Scientist: A tryptophan on a loop, with two glutamates next in line, marks this site on the DUF6265 domain-containing protein from Calidithermus.

The target is: MPIYPTQAQQASLEALSWLTGAWRGHKGLDEIDEYWSYPAHGLMMGMFRWVREEKPWFTEHVTITQEPEGLILRIKHFNPGLVGWEEKEESVKFCAVELEPARAVFYRLNPDKPDLWMLYEHLEPGTLHSYFAQEGKEVAPEDKFVYRRFSL

The starting 82-residue minibinder is: MKKKKKKTKKEQLEEAIEELKEVFEQNVESLAELREIISNGDNDKTSRIPLIFKYEFQMQRLEKKLARIVELLAEIAEQEGK

This is the structural model for those sequences.
């Protein structure tokens, strides 16, 4: 039974430098890609695109910020044309709870919602796995986004 | 007399009701989308999580619009009960 931490871990954004770059892969027949900036000035920026049936389904804009309480990951989602899902002041929000050389675990900062973790794993050169996890539930291989690094 | 006047509480209420209608329509569309993914079975479990985020934020927006309407109704009732 997988158990995931819930306490924020103090760490430098530079601990996530392995995430920097462009990543492309598939989720079944769907196409996915994700892009991350270098860490700079307490900020790391990401973008994600999900294409289903050869049409853009939605995108994400993501930030990871260095804050007094730890590394905070925020996500906003958009339909095509930048039609946002979240209100101006809202986002899906996570904190870093485990940072290892090849693994990052983020825990959702929403006390009225079920526990949710978001993971990034860089276990082999040029390969990135990304997925959500819930307490006491196994994560099947098909429930993971699997990327390869590519050059822009 | 000013050419552009401040909105009355009743005018603010009418605007809030129109905003609520728009959010409600978006909610109906999002629920239909989520229902379609669920009917596709377990092979779309990962697709459910983003749609759950979408629905949660749309419900939050709906709740905020309702709270604003209740506030305006209370203010209007107070003004008329004077």
């Amino acid at each position: 039974m997988p158990i995931y931490p819930t306490q924020a871990q103090q760490a430098s954004l530079e601990a996530l430098s392995w995430l920097t770059g462009a990543w492309r892969g598939h989720k079944g027949l769907d196409e996915i890609d994700e892009y991350w900036s270098y860490p700079a000035h307490g900020l790391m920026m990401g973008m994600f695109r999900w294409v289903r049936e050869e049409k853009p389904w939605f995108t994400e804009h993501v930030t990871i910020t260095q804050e007094p309480e730890g590394l905070i990951l925020r996500i906003k989602h958009f339909n095509p044309g930048l039609v946002g899902w979240e209100e101006k002041e809202e986002s899906v929000k996570f904190c870093a709870v485990e940072l290892e050389p090849a693994r990052a675990v983020f825990y959702r900062l929403n006390p009225d919602k079920p526990d949710l973790w978001m993971l990034y794993e860089h276990l082999e050169p040029g390969t990135l796995h990304s997925y959500f996890a819930q307490e006491g539930k196994e994560v099947a291989p098909e429930d993971k986004f699997v990327y390869r690094r590519f050059s822009l | 007399m000013k050419k552009k006047k401040k909105k009355t509480k009743k005018e603010q209420l009418e605007e809030a009701i129109e905003e609520l209608k728009e959010v409600f329509e978006q909610n109906v569309e999002s629920l239909a989308e989520l229902r379609e993914i669920i009917s596709n079975g377990d092979n779309d479990k990962t697709s459910r999580i983003p749609l759950i985020f979408k629905y949660e934020f749309q419900m939050q927006r709906l709740e905020k619009k309702l709270a604003r309407i209740v506030e305006l109704l209370a203010e209007i009732a107070e003004q008329e009960g004077k």

Colleague: Every structure and binding outcome here is computed, not measured. The binder meets the target mainly through its second helix.

Scientist: On that helix, Phe57 rests against the target's Glu86, Glu90, Ser91 and Val92. What does Phe57Tyr do to complex formation?

Colleague: It is predicted to be disfavoured. No reliable pose emerges, so a poor fit for the added hydroxyl is only a guess. The starting design remains the parent, our best so far.

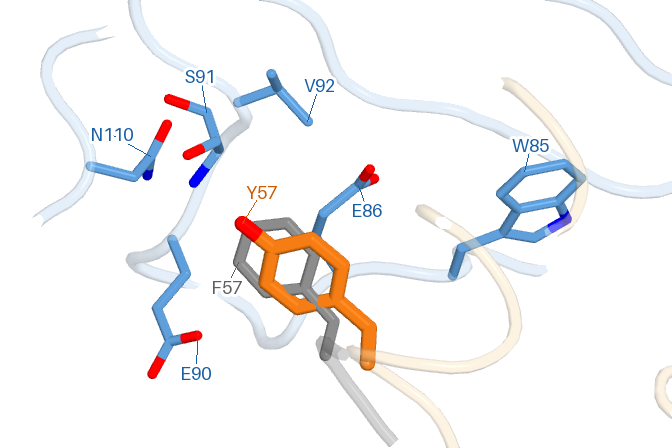
Phe57Tyr near target Trp85, Glu90 and Val92, with the old side chain gray, the new one orange and target residues blue. In every panel, a dashed line is a polar contact in that particular model; some don't hold up in repeat predictions, and the text doesn't count them.

Scientist: Binder Gln60 hydrogen-bonds to target Glu90. Should Phe57Lys with Gln60Phe bind worse than the parent?

Colleague: Yes, it is expected to, and its placement is uncertain. Losing either the ring's packing or the hydrogen bond could be responsible.

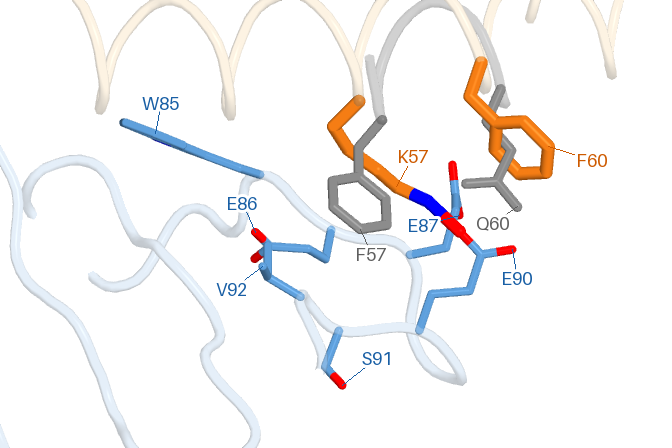
Phe57Lys and Gln60Phe near target Glu86, Glu90 and Val92.

Scientist: Asn43, in the binder's loop, has no lasting target contact. Which binds more tightly, Asn43His with Phe57Tyr or the parent?

Colleague: The parent, by prediction. The mutant has no dependable pose, and since the tyrosine falls short alone, this says little about the histidine.

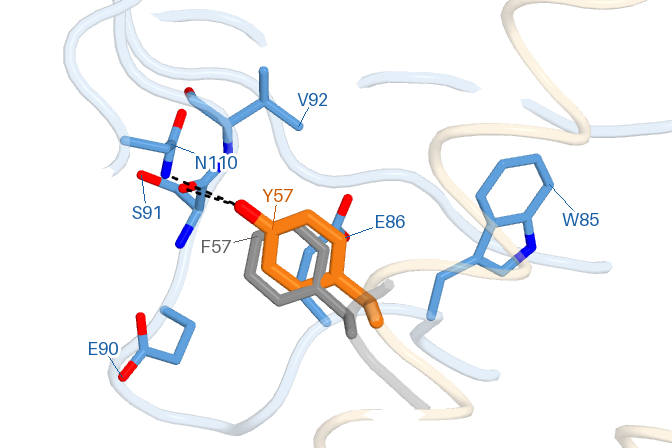
Phe57Tyr near target Glu86, Ser91 and Val92.

Scientist: Does Phe57Leu, at that same patch around target Val92, improve binding?

Colleague: No, modelled binding is worse. Staying hydrophobic is apparently not enough, though without a trustworthy pose the contacts cannot say why.

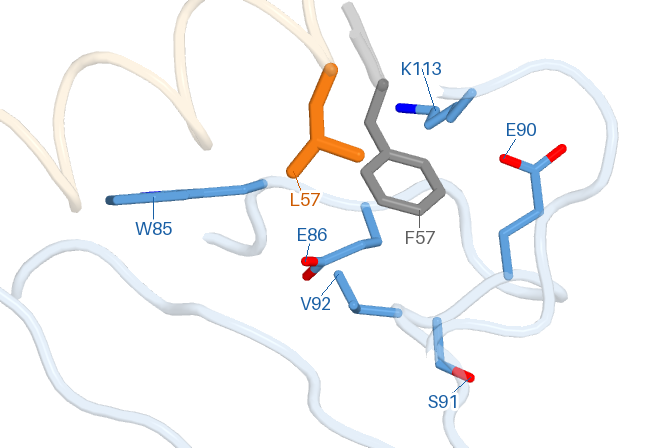
Phe57Leu near target Glu90, Val92 and Lys113.

Scientist: Further along the helix, Arg61 and Lys64 form salt bridges with target Glu87 and Glu90, respectively. Would Arg61Gln with Lys64Arg beat the parent?

Colleague: Probably not; they are predicted to be even, so the parent stays. Arg64 keeps the Glu90 bridge while Gln61 only grazes Glu87, suggesting that the bridge from 61 is dispensable or compensated for.

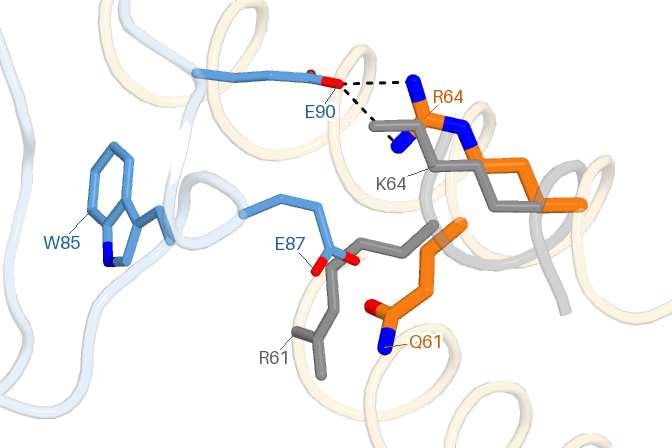
Arg61Gln and Lys64Arg near target Glu87 and Glu90.

Scientist: Binder Glu56 pairs with target Arg108 and lies against Lys113. How does Glu56Asp with Arg61Gln alter the interaction?

Colleague: The computed interaction is diminished, with no clear pose. The shorter aspartate may reach those basic residues poorly, but its effect is not isolated.

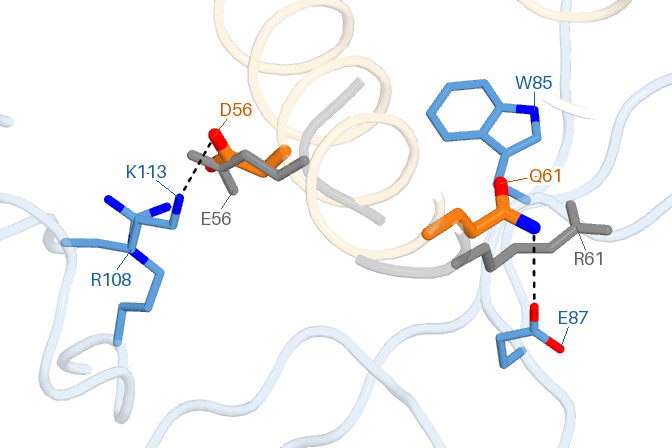
Glu56Asp and Arg61Gln with target Glu87, Arg108 and Lys113.

Scientist: Asp44, in the binder's loop, bridges to target Arg52. What is the forecast for Asp44Glu with Glu56Leu?

Colleague: Complex formation is predicted to be strongly disfavoured, and the geometry is unresolved. Leucine removes a charge facing basic residues, and the longer glutamate may misplace another; either could contribute.

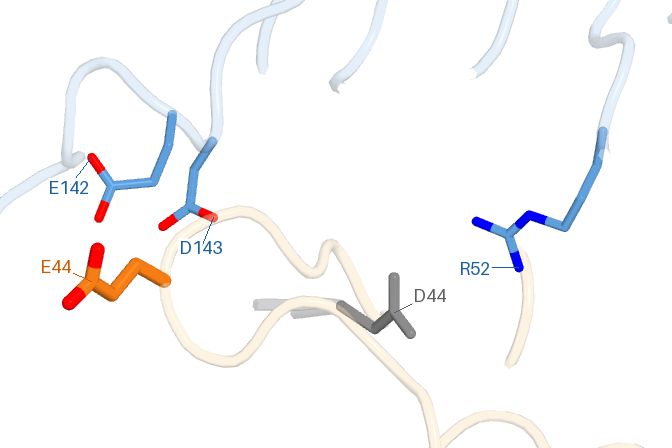
Asp44Glu, laid onto the parent's pose, near target Arg52, Glu142 and Asp143.

Scientist: Pro50, in the second helix, touches target Phe58 and Trp85. Should Pro50Met bind worse?

Colleague: No, it is predicted to bind far better, and becomes the parent. Met50 reaches the target's Trp50, Phe58, Phe132 and Phe145. A long, flexible side chain probably fills this aromatic pocket better, and removing proline may also steady the helix. Elsewhere, binder Thr46 gains Phe132, Lys54 hydrogen-bonds to target Asn79, and Glu56 switches its bridge from Arg108 to Lys113.

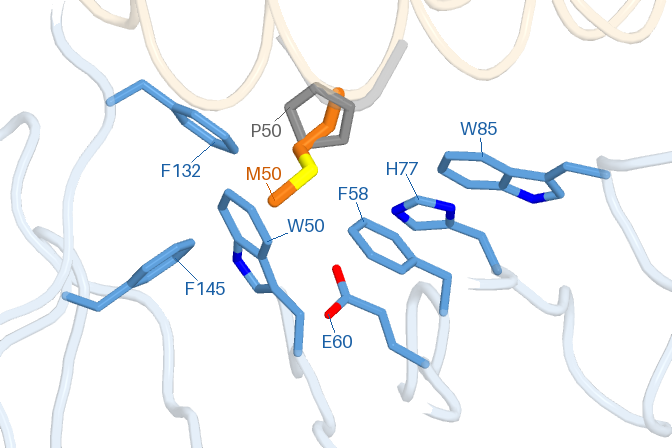
Pro50Met among target Trp50, Phe58, Phe132 and Phe145.

Scientist: Binder Ser47 hydrogen-bonds to target Arg52 and touches Trp57, while Arg61 still pairs with Glu87. Which binds more tightly, Ser47Trp with Arg61Ile or the new parent?

Colleague: The parent is expected to. Trp47 lies against target Trp50 and Arg52, Ile61 touches Glu87, and binder Lys45 gains a hydrogen bond to the target's Glu138 backbone. But the serine's hydrogen bond and the bridges from 44 and 61 disappear, which may outweigh those gains.

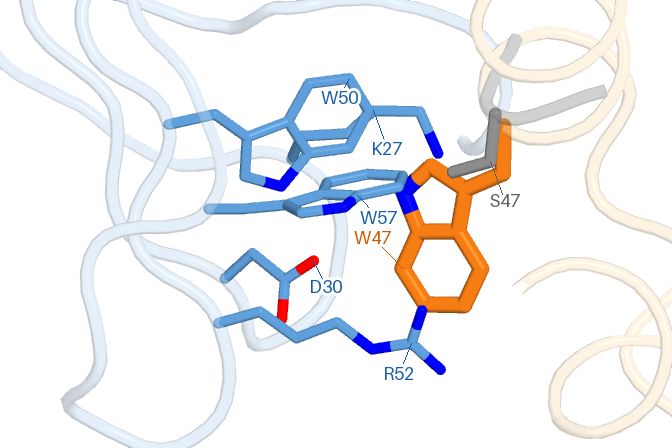
Ser47Trp near target Trp50, Arg52 and Trp57.

Scientist: Binder Gln60 now only brushes target Glu90. Does Gln60Asn improve binding?

Colleague: No, predicted binding stays about the same. Asn60 is similarly peripheral, which probably explains it, although binder Lys54 loses its bond to Asn79.

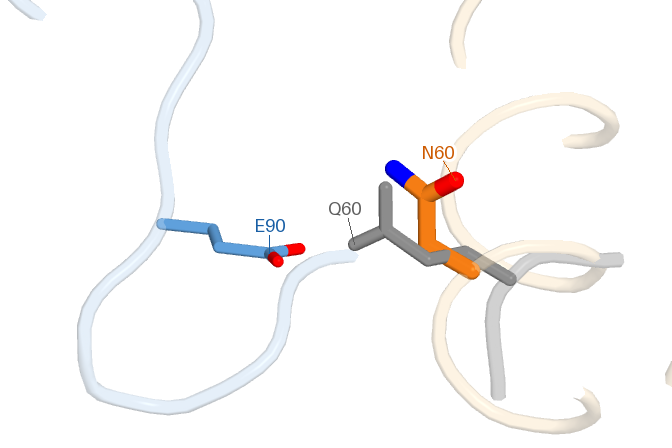
Gln60Asn near target Glu90.

Scientist: Ile37, on the binder's first helix, scarcely reaches target Arg52. Would Ile37Leu beat the parent?

Colleague: Probably not; they are modelled as even. Leu37 has no persistent target contact, so the position seems marginal. The bond from Lys45 to target Glu138 appears again, without evident benefit.

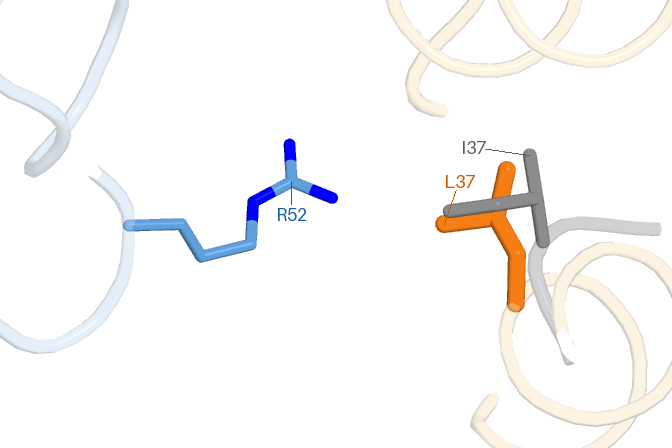
Ile37Leu near target Arg52.

Scientist: Binder Lys45 touches target Asp143 and bonds to it through the backbone; Lys54 bonds to Asn79 and leans on Trp85. How does Lys45Arg with Lys54Asn alter the interaction?

Colleague: It is predicted to weaken. Arg45 keeps Asp143 and adds the Glu138 backbone, while Asn54 keeps only Trp85. Binder Asp44 and Thr46 find new contacts, but Thr46 leaves target Trp50, and both Asp44 and Ser47 lose their bonds to Arg52. That rearrangement may be the cost, though neither replacement can be singled out.

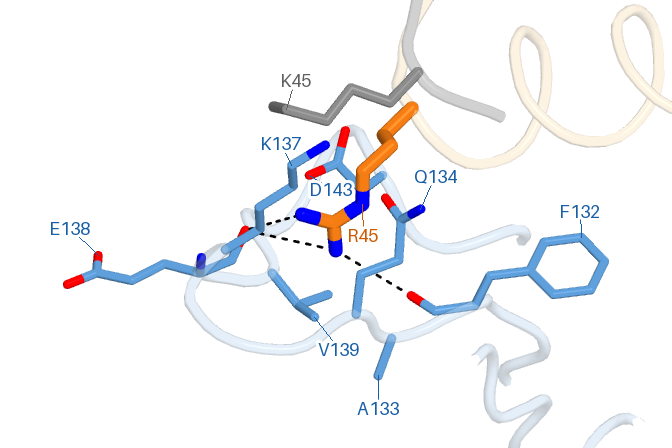
Lys45Arg near target Glu138, Val139 and Asp143.

Scientist: Binder Leu51 sits against target Trp57. What does Leu51Tyr do to complex formation?

Colleague: It is predicted to leave it essentially unaffected. Tyr51 meets the same tryptophan, which seems to accept either side chain. Binder Glu56 regains Arg108, while Lys54 loses Asn79. The parent still carries only Pro50Met.

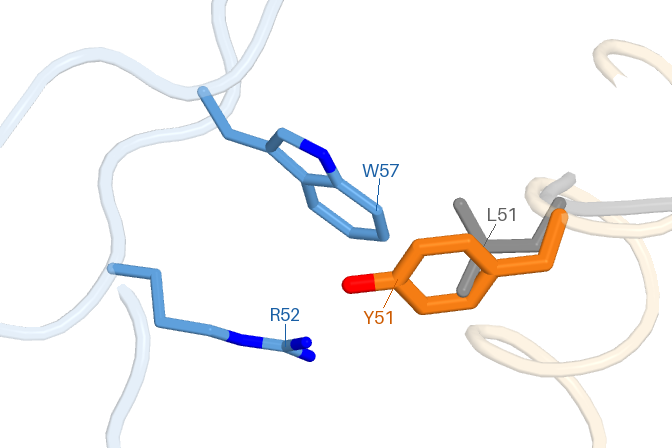
Leu51Tyr near target Arg52 and Trp57.

Scientist: Binder Phe57 still covers target Glu86, Glu90, Ser91 and Val92. Should Phe57Gly bind worse?

Colleague: No, it is expected to bind better, and becomes the parent. Gly57 merely skims target Trp85, Glu86 and Glu87, but binder Phe53 gains packing against His77 and Trp85, and Lys45 bonds to Glu138. The Asn79 bond and Arg61's salt bridge go. Removing the side chain may let the helix settle against the target's loop, as tyrosine, lysine and leucine could not. Those mutants lack Met50, however, so the comparison is imperfect.

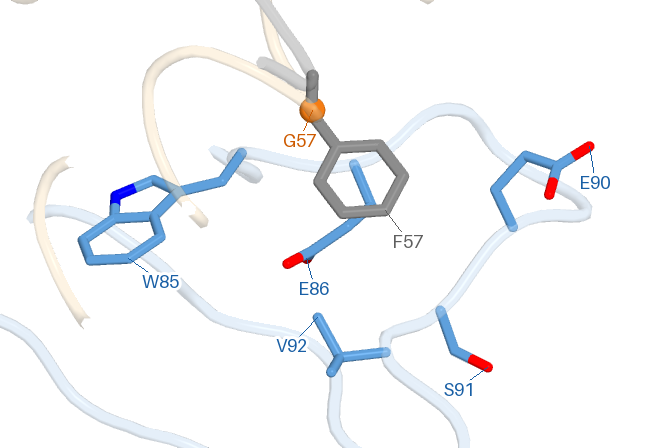
Phe57Gly near target Trp85, Glu86 and Val92.

Scientist: In this parent, Glu56 touches target Lys113 and forms a salt bridge with it. Which binds more tightly, Glu56Gln or the parent?

Colleague: The prediction favours the parent. Gln56 still touches Lys113 but loses the bridge, and a backbone hydrogen bond between binder Gln58 and target Trp85 also goes. Since glutamine is nearly the same size, the charge is probably what matters.

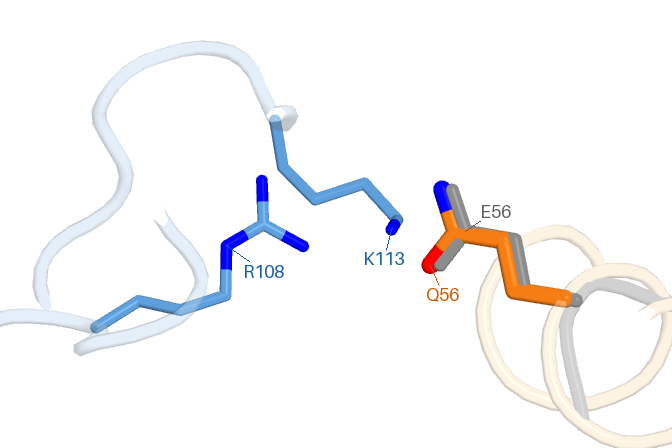
Glu56Gln near target Arg108 and Lys113.

Scientist: Binder Lys54 rests on target Trp85, while Arg61 bonds to the Gly84 backbone and lies along Glu86 and Glu87. Does Lys54Arg with Arg61Gln improve binding?

Colleague: Yes, predicted binding goes up, and both replacements are kept. Arg54 stays on Trp85, and Gln61 retains the arginine's contacts while adding a hydrogen bond to the Trp85 backbone. An amide may suit that exposed backbone, and arginine's flat end may suit the tryptophan ring, but neither replacement is tested alone.

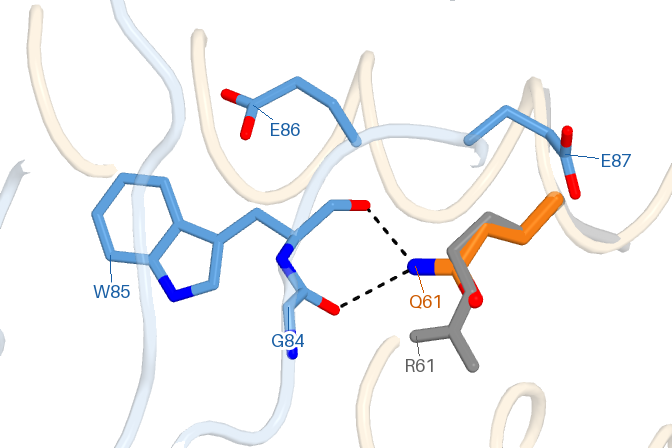
Arg61Gln near target Gly84, Trp85, Glu86 and Glu87.

Scientist: Which design is best overall?

Colleague: The one carrying Pro50Met, Lys54Arg, Phe57Gly and Arg61Gln. It is predicted to bind far better than the start, with a confidently modelled interface.

Its sequence is: MKKKKKKTKKEQLEEAIEELKEVFEQNVESLAELREIISNGDNDKTSRIMLIFRYEGQMQQLEKKLARIVELLAEIAEQEGK

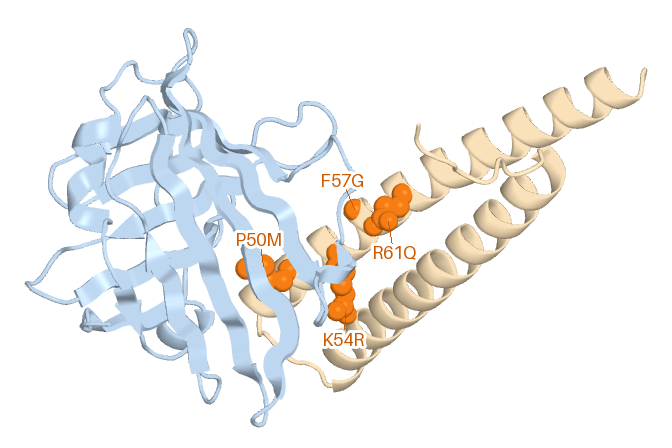
The final complex, with the target pale blue, the binder pale orange and side chains that differ from the start as orange spheres.

Scientist: So what does this target want from a binder?

Colleague: The predictions favour a helix presenting hydrophobic side chains to the target's aromatic strands. Methionine at 50 gives the clearest gain, flanked by Thr46, Ile49 and Phe53, whose roles rest on contacts alone. Either leucine or tyrosine serves at 51. Opposite the target's Trp85 loop, they favour glycine at 57, at least alongside Met50, and Arg54 together with Gln61.

Around that core, they favour glutamate at 56 for target Lys113, and Asp44 and Ser47 engaging target Arg52. They argue against proline at 50, bulk at 57 and neutralising 56, and, less certainly, against disturbing the bonds to Arg52.